Editing a minibinder against 8-oxo-dGTP diphosphatase

The target was 8-oxo-dGTP diphosphatase from Betaproteobacteria.

Target sequence: MARPSPRTNTPISTAAPLQVVVAMLRRPDGAVLLSTRPPGKAFAGWWEFPGGKIESQETPQQALIRECQEEIGIRVLELSSAWTIGHTYPHAAVELHFHWVNRWIGTPQPIEGQQLLWVATDQAWPYPILPATAPLLQRIRNYKG

Starting minibinder: MKKISKKEFYKRLAKLVKRHDKADEKYEEELEKSGKPDEEAFEEEMSKIFLQMLDLEYEYTGEIF

The two are predicted to dock like this:
Amino acid sequence: MARPSPRTNTPISTAAPLQVVVAMLRRPDGAVLLSTRPPGKAFAGWWEFPGGKIESQETPQQALIRECQEEIGIRVLELSSAWTIGHTYPHAAVELHFHWVNRWIGTPQPIEGQQLLWVATDQAWPYPILPATAPLLQRIRNYKG
Amino acid sequence: MKKISKKEFYKRLAKLVKRHDKADEKYEEELEKSGKPDEEAFEEEMSKIFLQMLDLEYEYTGEIF
């Protein structure tokens, strides 16, 4: 007298990871550009790297160029891949595409009402900073020497 | 999904910051003493801290960014 019952399983995340680009603008003196998260978002006012989601049918490079123009009003001329980091959460996954932005036209502008700051990674960092941004700055500080 | 409290967020953040500072101190000590810090070990530790910081951000906000 067995009652058939389908096996109910907790879904294992197999969804395609959310694709995100992170722009690491670097001046010739080694300073990197940070921006505050805009009002109304989680961690509003905390410092992070510029970036955003990769839209459908964009390459990471295309998304980076678009985000830099939209957020800080620059025209990217030269970029290179630094790191690609994947991470899995219980019901989501992300793939982060970190790019150096080595050359551009224009002066970064706070188009979205954010604050912008050039940060020398071997000096005091701005506060508050996103938790995950701190180890990135440390890697950048130590990367060259 | 249940988000952690602000109190729990800062408690976990403090632990990860302490871990980060310890790794930085070790790197600087090796640099000062030998000029040859273990770059691979440092990079591995920073990567582990970074991933745990991502988890912390997600557990607090419910968002990926």

All structures and binding effects described here were computed, not measured.

After the first step, F42W + K48G + L51S, predicted binding remained comparable. The binder's Trp42 kept the old phenylalanine's contacts with target Gln138 and Asn142 and also reached Arg139. Its Ser51, however, only grazed target His87, which leucine had rested against, and position 48 made no lasting contact before or after. Gains and losses may have cancelled, and the starting design remained the parent sequence.

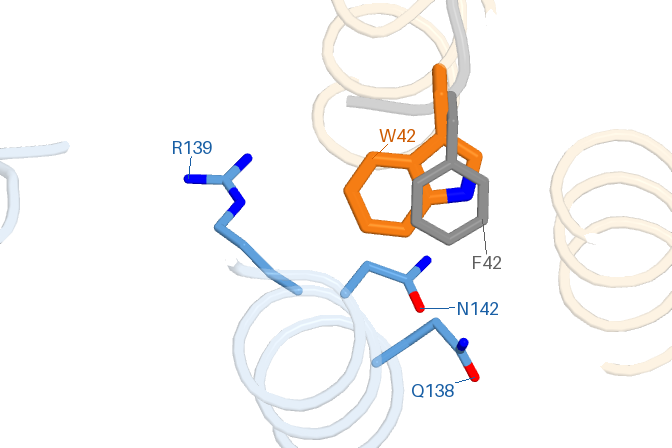
F42W beside target Gln138, Arg139 and Asn142, with the old side chain gray, the new one orange and the target's residues blue. Each close-up shows one of several predicted models, with close polar atoms joined by dashes; a bond that most other predictions lack is treated as absent in the text.

The Y27M + F50Y + L54F variant was predicted to be a far weaker binder and was discarded. No reliable complex could be modelled. In the parent sequence, Tyr27 had touched target Asn142, Phe50 had filled a hydrophobic patch including target Ile85, Leu96, Phe98 and Leu136, and Leu54 had met target His87, Tyr89 and Ala132. A buried hydroxyl at 50 or extra bulk at 54 could have spoiled the fit, but the edits were not separated.

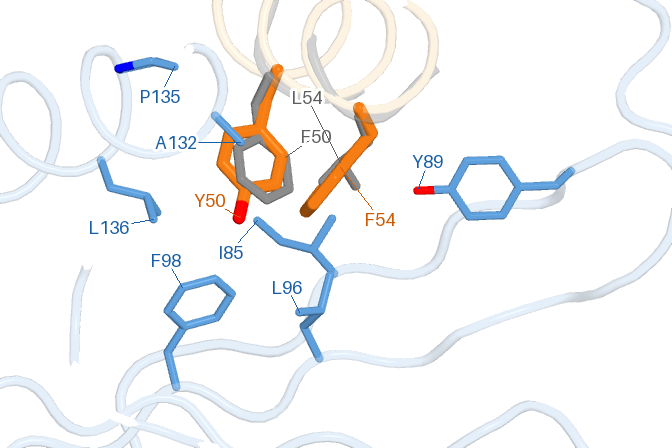
F50Y + L54F with target Ile85, Tyr89, Leu96, Phe98, Ala132, Pro135 and Leu136.

With E28Y + F50M + E63T, predicted binding stayed put, and so did the parent sequence. The binder's Tyr28 hydrogen-bonded to target Arg141 and Asn142, where glutamate had only brushed Arg141. Its Met50 kept target Phe98, Ala132 and Pro135 but lost Ile85, Leu96 and Leu136, while position 63 remained at the fringe. A flexible nonpolar side chain thus seemed tolerable at 50, though the new hydrogen bonds may have masked a cost.

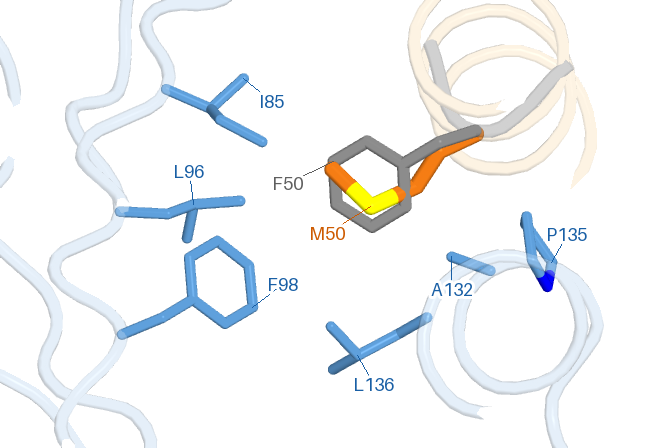
F50M among target Ile85, Leu96, Phe98, Ala132, Pro135 and Leu136.

The V17R + F42W + L51S variant bound the target better in the prediction and became the parent sequence. The binder's Val17 had made no lasting contact, whereas Arg17 lay against target Tyr127 and hydrogen-bonded to the backbone of Ile129. Arginine suits such a site, having both a long stem for packing and a tip that donates hydrogen bonds. Trp42 and Ser51 behaved as in the first step, which had brought no gain, so Arg17 was the likeliest source of the improvement, although it was never tried alone.

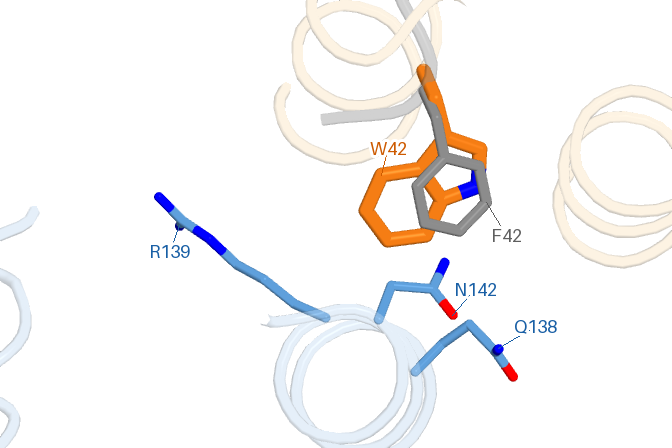
F42W next to target Gln138, Arg139 and Asn142.

Bearing D24T, the binder was expected to hold the target with about unchanged strength, and the edit was not kept. In the binder's first helix, threonine touched target Gln138 just as aspartate had. The aspartate's hydrogen bond there had already vanished in the previous step, which may explain why it was replaceable.

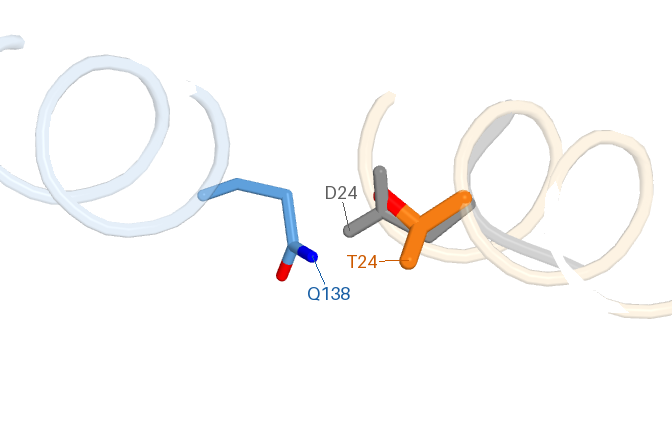
D24T beside target Gln138.

Predicted binding after F9Y + E43R + S51D deteriorated sharply, and the variant, which gave no trustworthy complex, was dropped. The binder's Phe9 had nestled against target Phe43, Trp46 and Pro131, and its Glu43 had formed a salt bridge with target Arg139. Arginine at 43 would set like charges face to face, a plausible cause. A new hydroxyl at 9, or a new charge at 51 near target His87, could also have contributed.

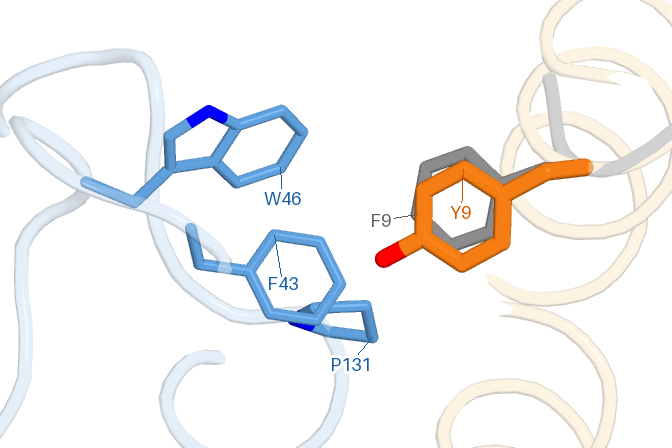
F9Y with target Phe43, Trp46 and Pro131, the variant laid onto the earlier design's pose.

The A41V variant was modelled as neither stronger nor weaker and was set aside. Position 41, in the binder's second helix, did not engage the target as either alanine or valine.

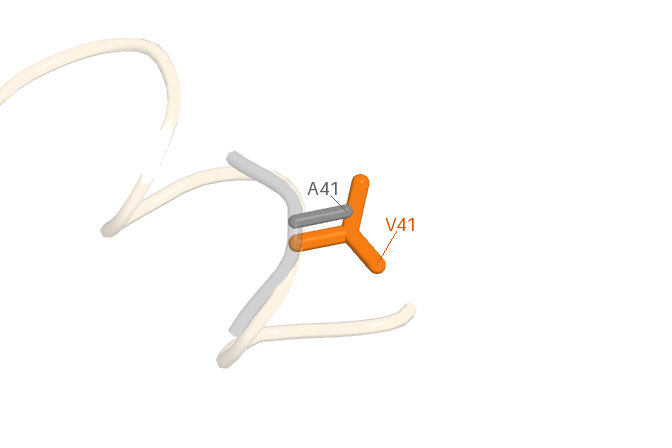
A41V, with no target residue close enough to be drawn.

With Y58K, predicted binding fell steeply, so the binder kept its tyrosine. Tyr58 had lain against target Tyr89 and Pro90, while lysine gave up both and touched target His91 instead. Because this edit stood alone, the loss could be assigned to position 58. A broad aromatic face probably covered the tyrosine and proline rings in a way that a slim, charged chain could not.

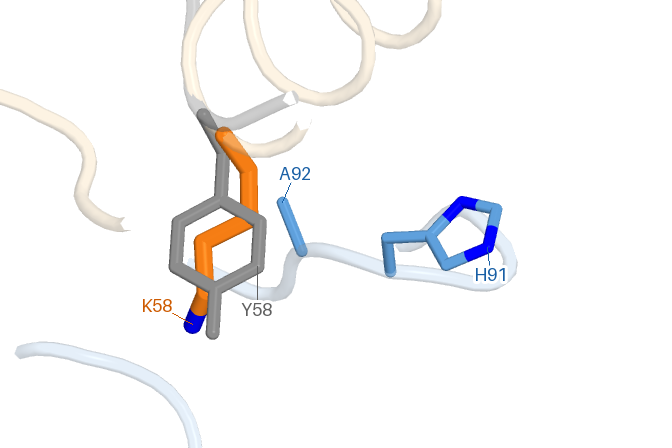
Y58K near target His91 and Ala92, the old binder laid onto the new pose.

The L13F + D55L + I64Y variant bound far worse in the model and was rejected. The binder shifted on the target, and its residue 13 moved from target Pro131 to Phe43 and Trp46. Binder Phe9 and Tyr10 lost their hold on that tryptophan. Leu55 traded aspartate's hydrogen bond with target His87 for contact with Tyr89, and Tyr64 added target Leu18, Ala92 and a backbone hydrogen bond to Lys53. The larger side chains may have displaced the binder, and their new contacts evidently did not compensate.

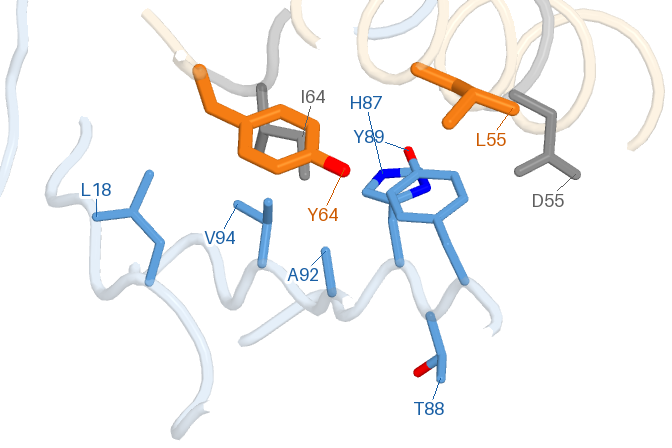
I64Y + D55L with target Leu18, His87, Thr88, Tyr89, Ala92 and Val94.

Carrying E39D, the binder had much the same predicted affinity, and the parent sequence stood. The edit preserved the charge at a position with no persistent target contact. Binder Tyr27 slipped off target Asn142 at no apparent cost.

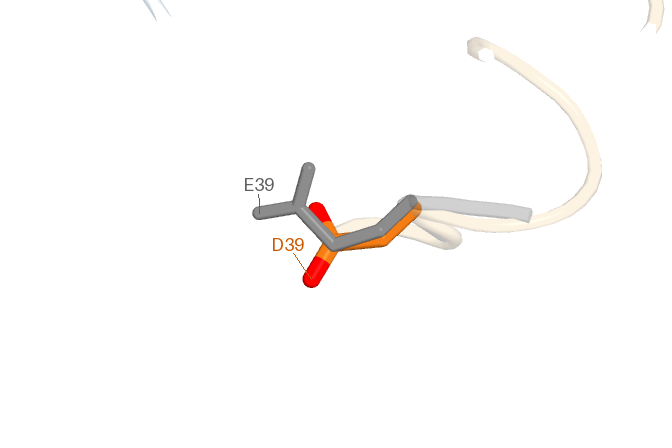
E39D, with no target residue near enough to appear.

After F9V + Y27H + L54F, predicted binding worsened greatly, no dependable complex emerged, and the edits were abandoned. Valine at binder position 9 would remove the ring that had met target Phe43, Trp46 and Pro131, and histidine at 27 would alter the contact with target Asn142. L54F had now appeared twice in variants that could not be placed, suggesting little spare room beside target His87, Tyr89 and Ala132. Both variants also changed Tyr27, however, so the cause stayed uncertain.

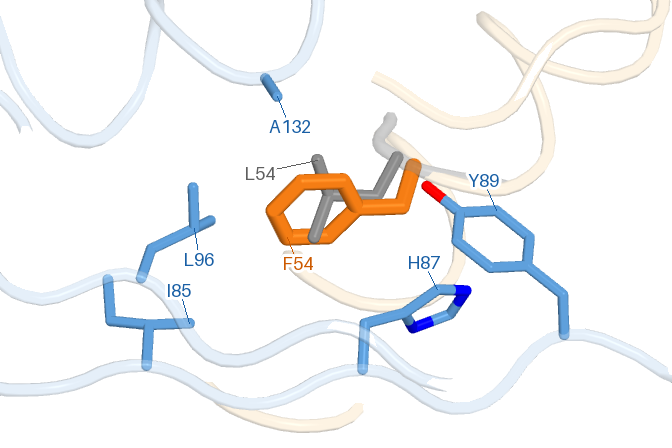
L54F among target Ile85, His87, Tyr89, Leu96 and Ala132.

The E25K variant was predicted to be on a par with the parent sequence and was not adopted. Neither side chain at this position in the binder's first helix engaged the target, which probably explained why even a charge reversal mattered so little.

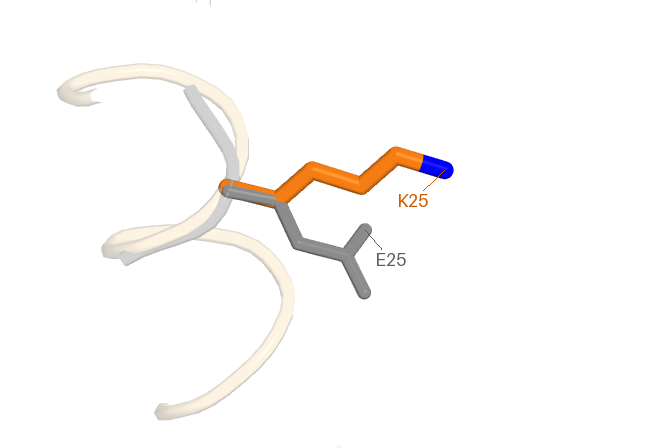
E25K, with no target residue within drawing range.

With K48G alone, computed binding held level, and lysine was retained. Binder position 48 had no stable target contact either way. Glycine tends to destabilize helices, but no penalty showed here.

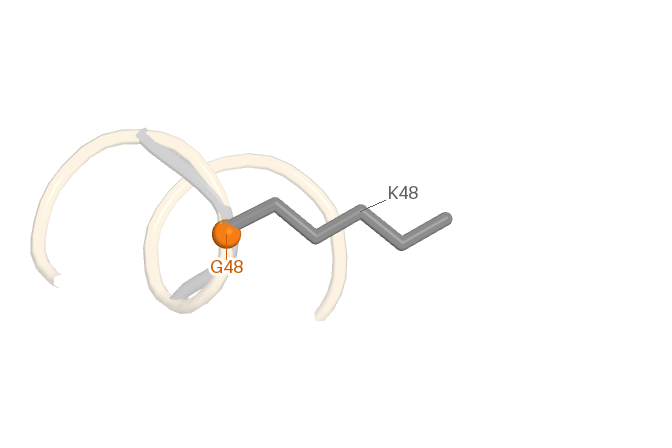
K48G, with no target residue close enough to show.

The M46F variant was predicted to bind the target better and became the new parent sequence. The binder's Met46 had touched only target Pro135, whereas Phe46 also reached Ile85, Leu136 and Arg139. The rigid ring probably filled unused space at the edge of the hydrophobic patch occupied by binder Phe50. Elsewhere, binder Glu28 gained a salt bridge with target Arg141 and binder Ser51 a hydrogen bond with target His87, though Trp42 and Phe50 gave up some contact.

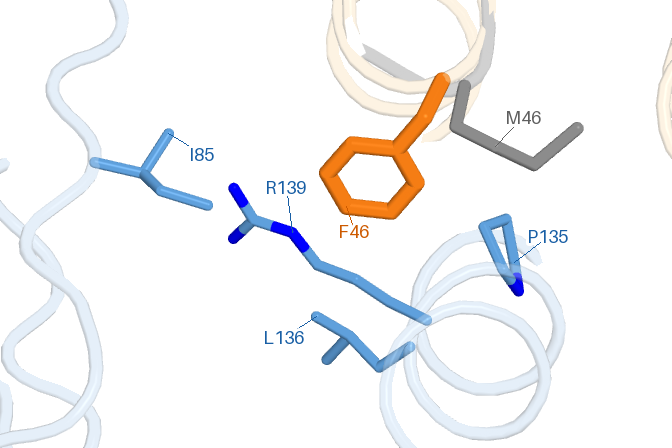
M46F against target Ile85, Pro135, Leu136 and Arg139.

Bearing D24T + E39D + A41V, the binder was expected to hold the target less strongly, so these edits were left behind. Its Thr24 still touched target Gln138, and positions 39 and 41 still made no lasting contact. However, binder Trp42 lost target Gln138 and Arg139, and binder Phe46 lost target Pro135, suggesting an indirect disturbance of the second helix. Each edit had been neutral alone on the previous parent sequence, so neutrality did not carry over to a combination on a new background.

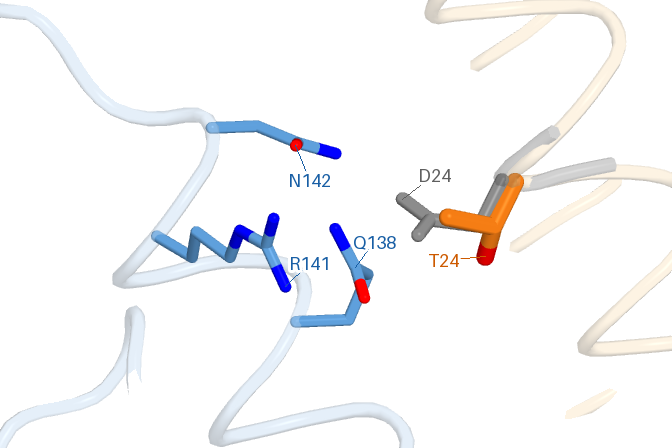
D24T with target Gln138, Arg141 and Asn142.

Predicted binding after R17L + F50H + M53F dropped markedly, and the variant was discarded. The binder's Leu17 lost both the contact with target Tyr127 and the hydrogen bond to the Ile129 backbone. His50 put a polar ring into the hydrophobic patch, losing target Leu96 while gaining Pro135. Phe53 kept methionine's contacts with target Pro131 and Ala132 and added Pro135. The lost arginine and the buried polarity were plausible causes, but neither was isolated.

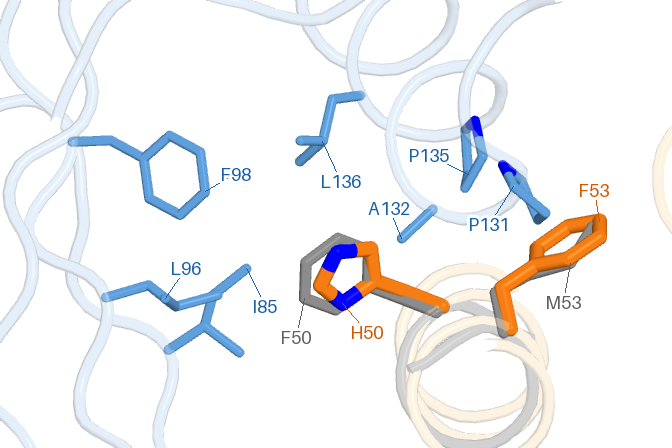
F50H + M53F among target Ile85, Leu96, Phe98, Pro131, Ala132, Pro135 and Leu136.

The S5T + D24T + E39D variant was modelled as neither stronger nor weaker, leaving the parent sequence in place. The binder's Thr24 again touched target Gln138, while its residues 5 and 39 stayed out of the interface. This hinted that A41V had contributed to the loss with D24T + E39D + A41V, although the added S5T clouded the comparison.

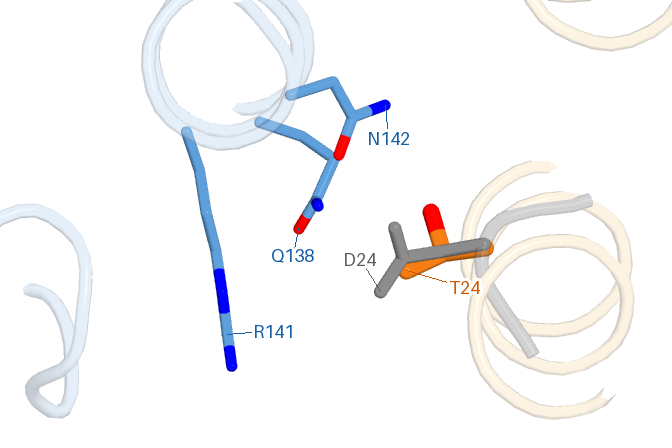
D24T near target Gln138, Arg141 and Asn142.

The best design overall carried V17R + F42W + M46F + L51S. It had a confidently modelled interface and was predicted to bind far better than the starting design.

Final minibinder: MKKISKKEFYKRLAKLRKRHDKADEKYEEELEKSGKPDEEAWEEEFSKIFSQMLDLEYEYTGEIF

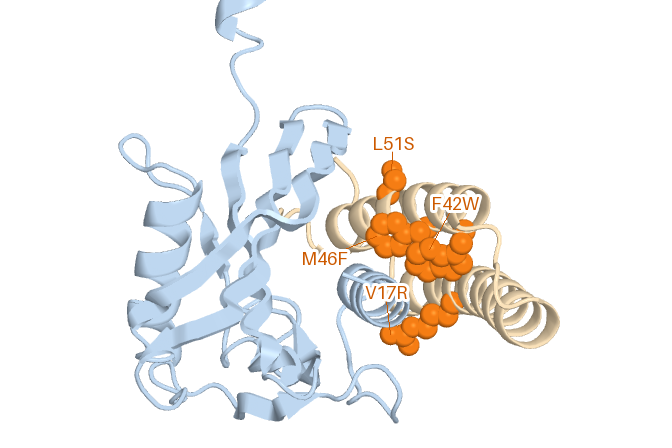
The whole final complex, with the target pale blue, the binder pale orange and the side chains that differ from the start as orange spheres.

For this target, the predictions favored a nonpolar core bordered by well-placed polar contacts. Binder Phe46 and Phe50 covered the patch around target Ile85 and Leu136, with phenylalanine preferred to methionine at 46 and methionine apparently tolerated at 50. An aromatic ring at binder position 58, against target Tyr89 and Pro90, was strongly favored over lysine. Less directly, the results supported binder Arg17 reaching target Tyr127 and the Ile129 backbone, Phe9 against target Phe43, Trp46 and Pro131, leucine at 54, and an acidic residue at 43 facing target Arg139.

The predictions argued against polar rings at binder position 50, extra bulk at 13, 54 or 64, and a positive charge at 43, though each was tried only alongside other edits. Edits away from the interface offered no predicted gain, and even those that seemed harmless alone needed checking again in combination.